# Refining a minibinder against a Staphylococcaceae pyridoxal phosphate-dependent enzyme

The starting design was an 80-residue minibinder that rested mainly through its third and fourth helices and a short terminal strand on the target, a pyridoxal phosphate-dependent enzyme from Staphylococcaceae.

Target sequence: MNRYITRGIANNLPNILQHQLWQLVSEREQEQTKDNTLVDYFHIFQFNTHRNQLYIKHKQERPAYVKTQKANINQPININKVYIIREDDVDLSYYIMLLPNEY

Starting design: MSEKEEKEELLKELKSVLKKGVGKEAWKKVMEFVLEAIEKNSIFKQLKKGKALFKENGMSKELLKKAFKIFKLLLGIKPQ

Predicted complex (target, then binder):
């Protein structure tokens, strides 16, 4: 299934974080599929800095899910939230990483 | 080639592809939508609207995939 990013992501989110977010999506969706639970295709990532360490909060709403971990980089970023959405269609399936203002 | 020139070439390609596969009313309706959509910042909303519109306008499966691929490029989204 093809993965896409918007210009907002390409211009503003470091590549290391982009790869980390994709890995988080893959791991979470594998868990959901393995447990035969309903797969939530909408992934929310929130970025917060605490004591000079960048953290990623990964959220889904249906069912409710939250997991926080350290980012693989420590540089400041000018983004506080990113979405990854899966569109699953017979002919046009894809993932897209985007900013909230690109929704 | 400039971003503007690249966009113009993609629009020409899309129009050419559509004219070969659907009728005049269909490809005009699709092109009118695309020209407006590429100016908006709401990328995901436009992807969803575009997919629905393309499906409603009688495209073959192969045409639908090709047209939607060009539309994604016009929206400035990049494969990773």
């Amino acid at each position: 299934m093809n993965r896409y990013i918007t210009r907002g992501i390409a211009n503003n989110l470091p590549n290391i974080l982009q790869h980390q977010l994709w890995q988080l999506v893959s791991e979470r969706e594998q868990e959901q599929t393995k447990d035969n639970t309903l797969v939530d295709y909408f992934h929310i990532f929130q970025f917060n800095t605490h004591r000079n360490q960048l953290y990623i909060k990964h959220k889904q709403e249906r069912p409710a899910y939250v997991k926080t971990q350290k980012a693989n980089i420590n540089q400041p970023i000018n983004i506080n939230k990113v979405y990854i959405i899966r569109e699953d269609d017979v002919d046009l399936s894809y993932y897209i990483m985007l900013l909230p203002n690109e929704y | 080639m400039s971003e503007k020139e690249e966009k113009e070439e993609l629009l020409k390609e899309l129009k050419s592809v559509l004219k070969k596969g659907v009728g005049k009313e269909a490809w005009k309706k699709v092109m009118e939508f695309v020209l407006e959509a590429i100016e908006k910042n709401s990328i995901f909303k436009q992807l969803k609207k575009g997919k629905a519109l393309f499906k409603e306008n009688g495209m073959s499966k192969e045409l639908l995939k090709k047209a939607f691929k060009i539309f994604k490029l016009l929206l400035g989204i990049k494969p990773q």

All structures and outcomes here were computed, and none was confirmed by experiment.

On helix 3, binder Ile43 and Phe44 made backbone hydrogen bonds with target Glu102, while binder lysines faced the target's acidic stretch from Glu87 to Asp91. The terminal strand paired with the target strand around Tyr4. Each variant below introduced binder mutations into the parent sequence, meaning the best design up to that point, and was compared with it.

## 1. N41S/S42D/F44L/K72Y

In the loop before helix 3, binder Asn41 hydrogen-bonded to the backbone of target Asn101, and Ser42 made only glancing contact. Binder Phe44 lay against target Ile85, Glu87, Ile96 and Tyr103, and Lys72 hydrogen-bonded to target Tyr4.

Predicted binding was greatly reduced. The leucine reached target Leu98 and Tyr103 but left Ile85, Glu87 and Ile96, while the tyrosine met target Tyr4 and Tyr94. Poorer filling of the hydrophobic patch is a plausible cause, although no mutation was isolated.

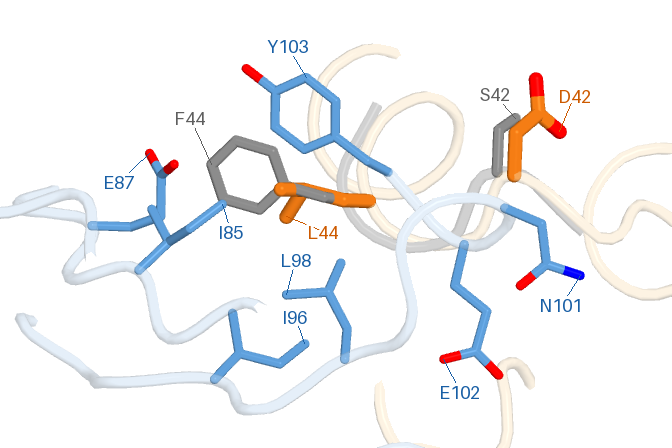
F44L and S42D near target Ile85, Ile96, Glu102 and Tyr103, with old side chains gray, new ones orange and target residues blue. These views use one predicted model apiece and draw its polar contacts as dashes; some don't hold up in repeat predictions, and the text doesn't count them.

## 2. L47V/K51Y/K72I/G76M

Binder Leu47 touched target Tyr94, Lys51 formed salt bridges with target Glu87 and Asp89, Lys72 met target Tyr4, and loop residue Gly76 skimmed the surface.

The combination was predicted to be tolerated, without displacing the parent sequence. The tyrosine lay on target Asp89 and Val90, and the isoleucine and methionine both met target Tyr4. This packing, with a new salt bridge from binder Lys48 to target Glu87, may have offset the lost charge pairs.

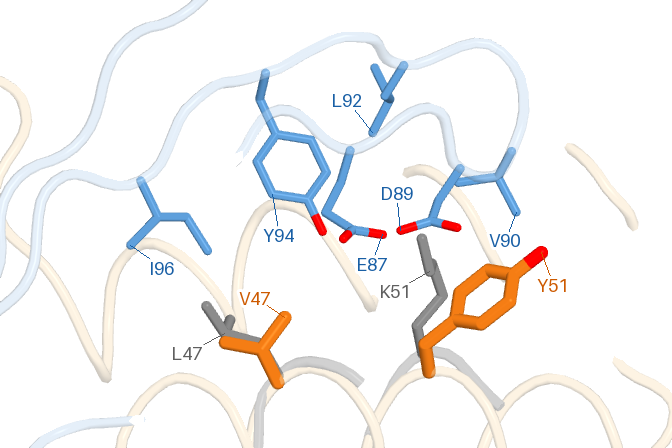
K51Y and L47V with target Glu87, Asp89, Val90 and Tyr94.

## 3. L64Q

Binder Leu64, on helix 4, rested against target Leu92.

With glutamine there, predicted binding was essentially unchanged. The new side chain only grazed target Val90, which suggests that the original hydrophobic contact mattered little, or that new contacts from binder Lys61 and Lys65 to that valine compensated.

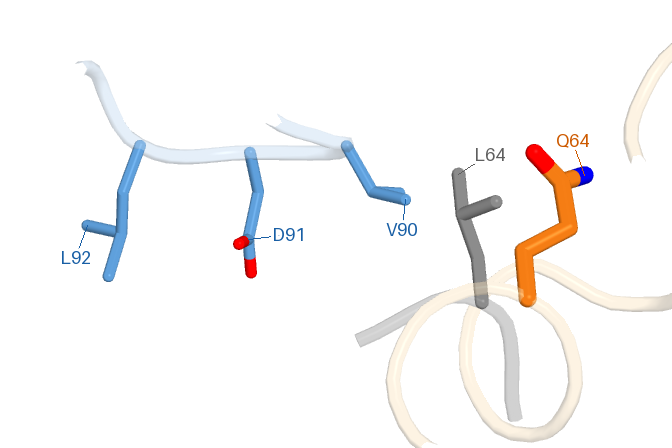
L64Q beside target Val90, Asp91 and Leu92.

## 4. F44M/L47Q/K51E/P79A

Binder Phe44 covered the hydrophobic patch, Leu47 met target Tyr94, Lys51 paired with the acidic stretch, and Pro79 sat on target Tyr4.

These mutations were predicted to be severely damaging. No reliable bound arrangement emerged, so new contacts could not be read. Losing hydrophobic surface while pointing a glutamate toward acidic residues may have been responsible.

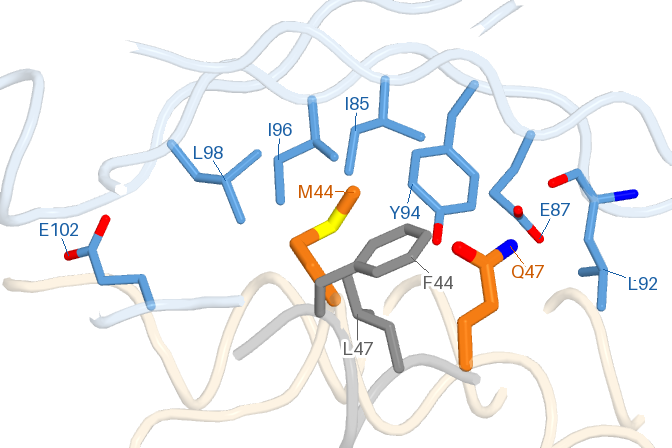
F44M and L47Q, laid onto the earlier design's pose, with target Ile85, Glu87, Tyr94 and Ile96.

## 5. K78N

Binder Lys78, in the terminal strand, shared a backbone hydrogen bond with target Ile5.

Asparagine was predicted to be advantageous, and K78N entered the parent sequence. The backbone bond persisted, so the local contacts did not explain the gain. Elsewhere, binder Phe44 reached target Leu98 and Lys48 paired with target Glu87, while some other contacts loosened, including that of Leu47 with target Tyr94.

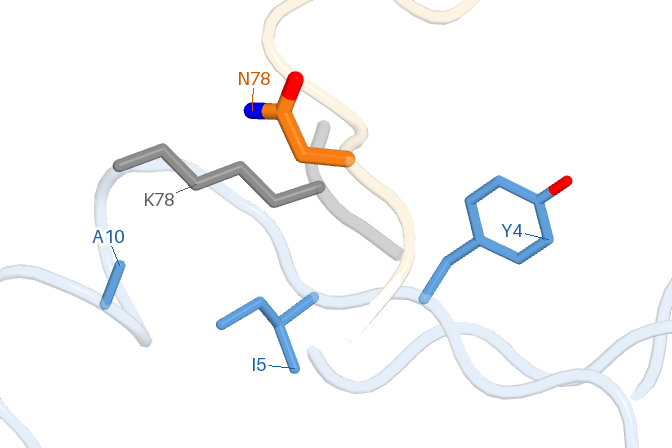
K78N with target Tyr4, Ile5 and Ala10.

## 6. F44Y/K51E/K61E/K65I

In the new parent sequence, binder Phe44 occupied its patch and Lys51 paired with target Glu87. On helix 4, Lys61 and Lys65 touched target Val90, with Lys65 also bridging to target Asp91.

Predicted binding was reduced. The tyrosine kept the aromatic packing and added a hydrogen bond to target Glu87, but the glutamates sat close to target Asp89 and Asp91, and isoleucine could form no salt bridge. Unfavorable electrostatics probably outweighed any benefit.

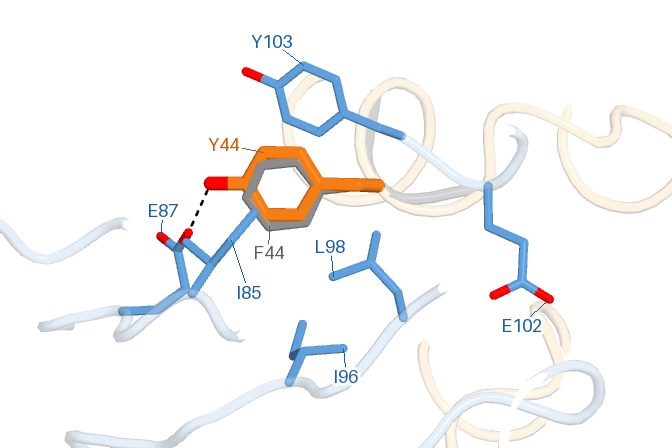
F44Y among target Ile85, Glu87, Ile96, Leu98 and Tyr103.

## 7. G76W

Binder Gly76, in the loop leading to the strand, made a backbone hydrogen bond with target Arg7.

Tryptophan was predicted to be very harmful. It retained the bond and added packing against the arginine, yet binder Lys61 and Lys65 lost contact with target Val90. Since methionine had been tolerated here within variant 2, the bulky ring seems a likelier cause than a strict need for glycine.

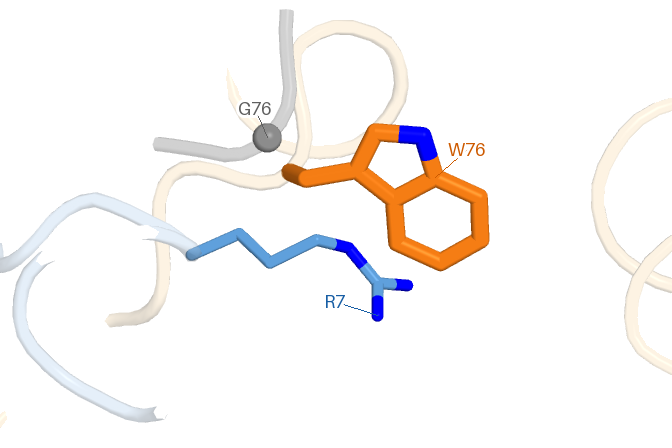
G76W next to target Arg7.

## 8. K61E

Binder Lys61, which leaned on target Val90, was now mutated on its own.

The charge reversal reduced predicted binding. Glutamate scarcely reached the valine, and no other contacts changed. Because target Asp89 and Asp91 flank that valine, a negative charge probably suited the site poorly.

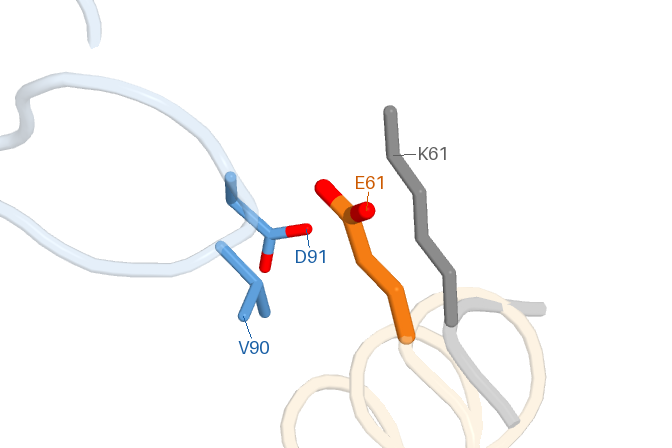
K61E facing target Val90 and Asp91.

## 9. K65S

Binder Lys65 lay across target Val90 and Asp91 and formed a salt bridge with the latter.

Shortening it to serine was predicted to be damaging. Serine held no lasting contact, and binder Lys61 also came away from target Val90. Lysine likely served two purposes here, packing with its hydrocarbon stem and pairing with its charged tip.

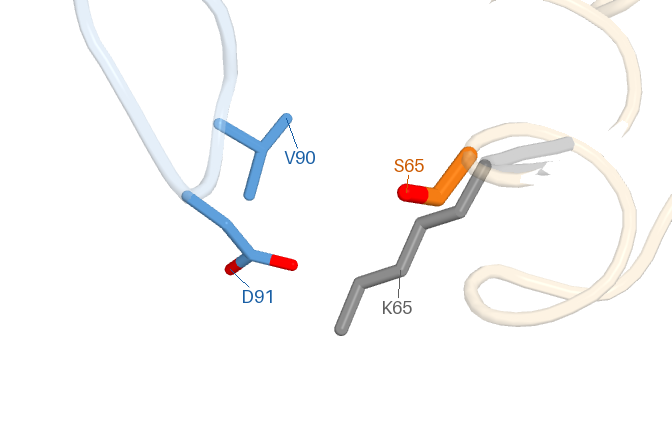
K65S opposite target Val90 and Asp91.

## 10. E3R/L47F/I77V/P79M

Binder Glu3, on helix 1, formed a salt bridge with target Arg7, while Leu47 made only faint contact. In the strand, Ile77 touched target Tyr4 and Ile96, and Pro79 touched the same tyrosine.

Predicted binding was sharply reduced. The new arginine placed a positive charge beside target Arg7, and valine no longer reached target Ile96. Either could have contributed, although phenylalanine found target Tyr94 and methionine lay on target Asn2 and Tyr4.

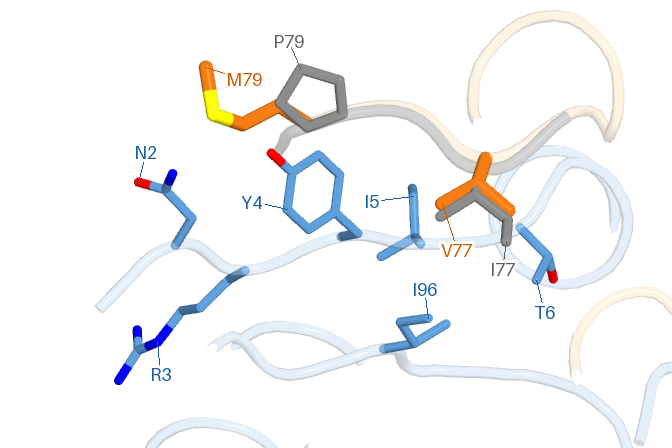
I77V and P79M with target Asn2, Tyr4 and Ile96.

## 11. L64F

Binder Leu64 only brushed target Val90 in this parent sequence.

The mutation was predicted to be harmful. Phenylalanine made just a marginal contact with target Asp89, so its extra size bought no real packing. The contacts offered no clear reason for the decline.

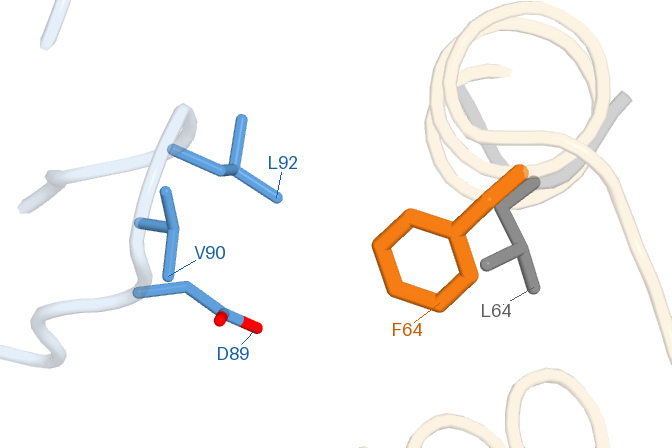
L64F near target Asp89, Val90 and Leu92.

## 12. K61Q/K72Y/I77V/N78L

Binder Lys61 touched target Val90, and Lys72 lay on target Tyr4 and Tyr94 while pairing with Asp89. Binder Ile77 met target Tyr4 and Ile96, and Asn78 bonded to the backbone of target Ile5.

Together, the mutations were predicted to be harmless, and the parent sequence stayed. Tyrosine gave up the salt bridge, but valine kept both partners, and leucine preserved the backbone bond while reaching target Arg7. A new pairing of binder Lys55 with target Asp89 may have helped balance the losses.

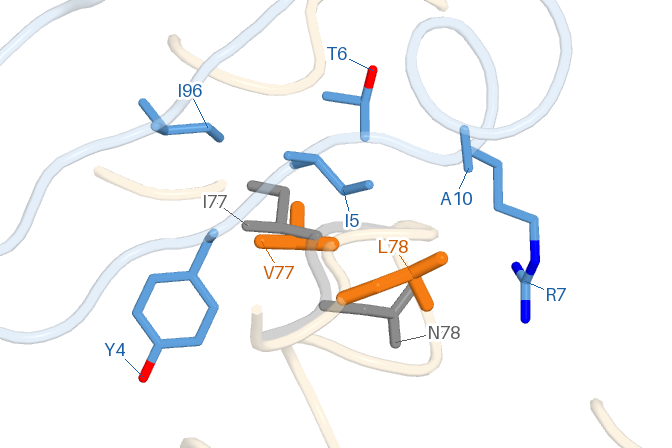
I77V and N78L alongside target Tyr4, Ile5, Arg7 and Ile96.

## 13. N41S/F68L/K72R/N78K

Binder Asn41 hovered near target Asn101 and Glu102, and Phe68, on helix 4, rested on target Val90. Binder Lys72 paired with target Asp89, and Asn78 bonded to target Ile5.

Predicted binding was about unchanged, and nothing was carried forward. Arginine kept the salt bridge and the contact with target Tyr94, while leucine settled on target Asp89. As N78K undid an earlier gain, the other mutations may collectively have made up for it.

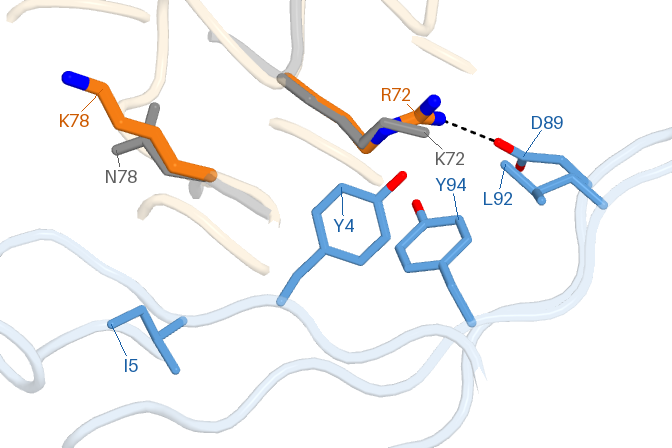
K72R and N78K with target Tyr4, Ile5, Asp89 and Tyr94.

## 14. N41S/S42N/K48R/K72R

Binder Asn41 and Ser42 lay loosely beside target Asn101 and Glu102. Binder Lys48 and Lys72 formed salt bridges with target Glu87 and Asp89, respectively.

Predicted binding was improved, and all four mutations joined the parent sequence. Both arginines retained the salt bridges, binder Lys51 gained packing against target Asp89, and the loop residues stayed peripheral. Arginine's broad guanidinium group may have engaged the carboxylates better, though no single mutation could be credited.

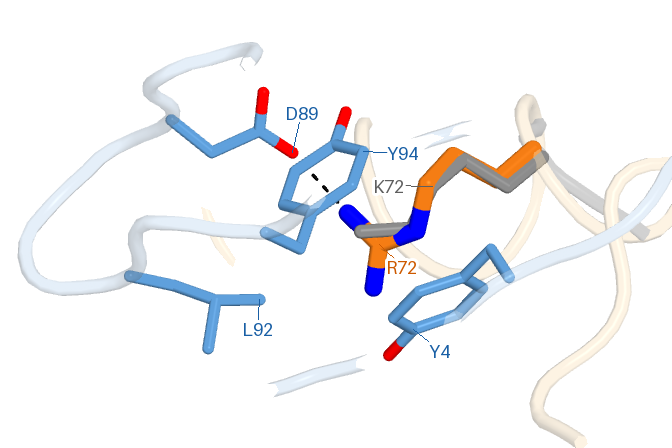
K72R among target Tyr4, Asp89, Leu92 and Tyr94.

## 15. L47R/F68Y/L73Y/L74Q

Binder Leu47 lightly contacted target Glu87, Tyr94 and Ile96. On helix 4, Phe68 covered target Asp89 and Val90, while Leu73 and Leu74 grazed target Arg7.

This set was predicted to be highly damaging, and the binder could not be placed with confidence. The leucines had offered the target little, so they may instead have supported the binder's own fold.

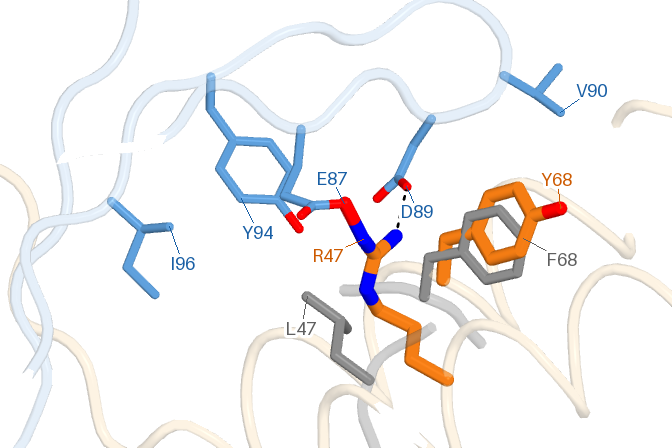
L47R and F68Y with target Glu87, Asp89, Val90 and Tyr94.

## 16. F44M/K51H/G76D/P79M

Binder Phe44 filled the hydrophobic patch, Lys51 bridged target Glu87 and Asp89, Gly76 bonded to target Arg7, and Pro79 rested on target Tyr4.

A large reduction in predicted binding followed, and the modelled complex was too uncertain to interpret. As in variant 4, removing the aromatic ring and the lysine's charge together was a plausible cause, though both variants also replaced the proline.

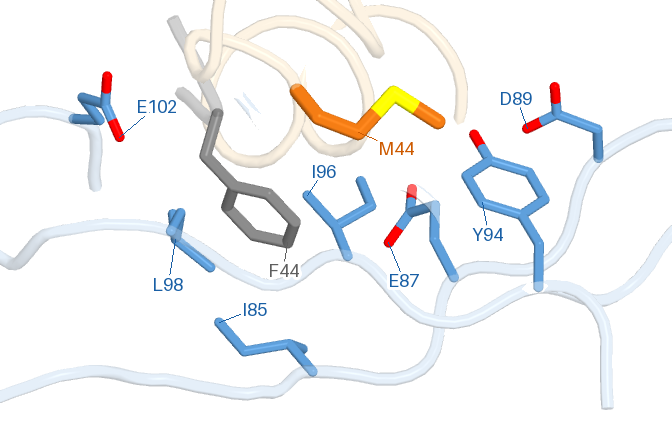
F44M, superimposed on the earlier design's pose, with target Ile85, Glu87, Ile96 and Leu98.

## 17. L47M

Binder Leu47 sat at the limit of contact with target Glu87, Tyr94 and Ile96.

Methionine was predicted to be harmful. It packed against target Glu87 and Ile96, but binder Lys61 and Phe68 lost target Val90, and Arg72 lost target Tyr94. The longer side chain may have gained local contact at the expense of helix 4.

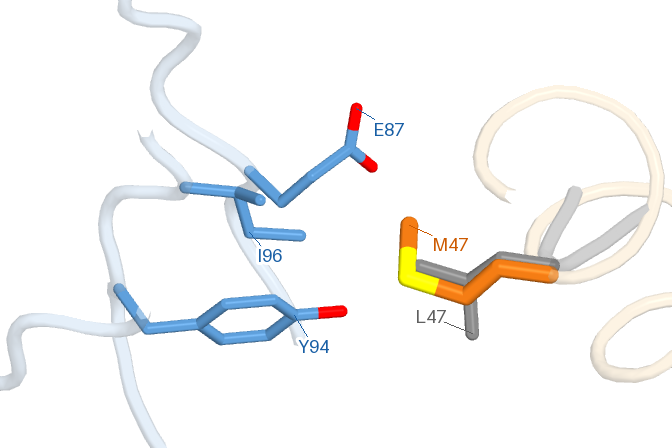
L47M beside target Glu87, Tyr94 and Ile96.

## 18. L64N/L73K/L74W/P79G

Binder Leu64 now rested on target Val90, Leu73 and Leu74 skimmed target Arg7, and Pro79 lay against target Tyr4.

The variant had reduced predicted binding. None of the new helix residues held a stable contact, glycine hardly reached the target strand, and binder Lys61 and Lys65 left target Val90. Lost packing and a more flexible strand could both have contributed.

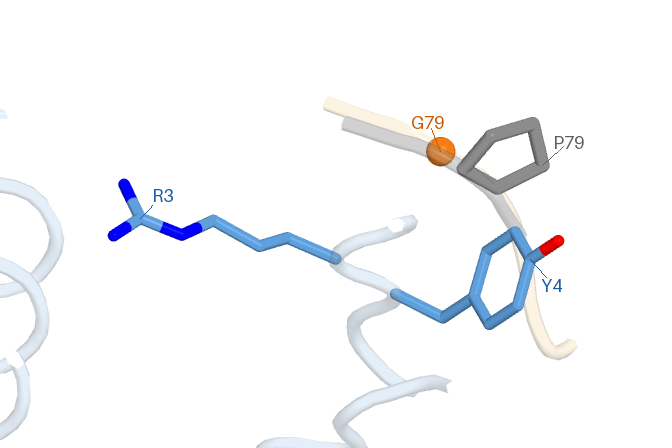
P79G near target Arg3 and Tyr4.

## What this target wants from a binder

The best design was variant 14, carrying N41S/S42N/K48R/K72R/K78N relative to the start. Its predicted binding was greatly improved over the starting design, and its interface was modelled with confidence.

Final design: MSEKEEKEELLKELKSVLKKGVGKEAWKKVMEFVLEAIEKSNIFKQLRKGKALFKENGMSKELLKKAFKIFRLLLGINPQ

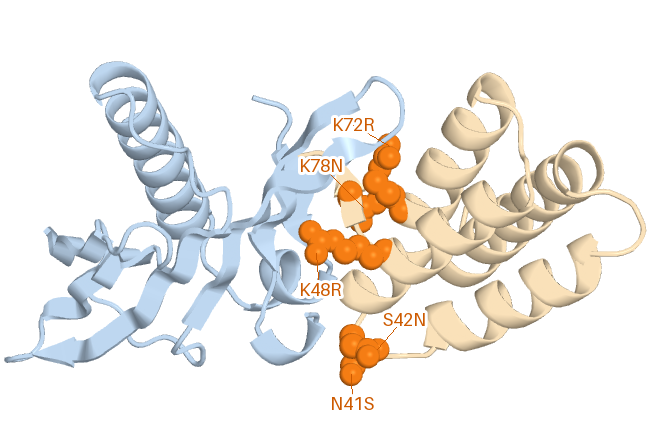
The whole final complex, with the target pale blue, the binder pale orange and side chains that differ from the start as orange spheres.

The predictions favor phenylalanine at binder position 44, covering target Ile85, Ile96, Leu98 and Tyr103, with positions 43 and 44 bonded to the backbone of target Glu102. They also favor long, positive side chains facing the acidic stretch. Binder Arg48, Lys51 and Arg72 engaged target Glu87 and Asp89, while binder Lys61 and Lys65 engaged target Asp91 and joined Leu64 and Phe68 around target Val90.

Binder residues 76 to 80 supplied backbone bonds to target Arg3, Ile5 and Arg7. Here the predictions favor asparagine at 78 and keeping Ile77 and Pro79 against target Tyr4.

Single mutations argue against a negative charge at binder position 61, a short side chain at 65, methionine at 47, phenylalanine at 64 and especially tryptophan at 76. Combined mutations suggest, less firmly, avoiding nonaromatic residues at 44, glutamate at 51 and arginine at 3. Overall, the predictions favor matching charge and preserving the existing fit over adding bulk.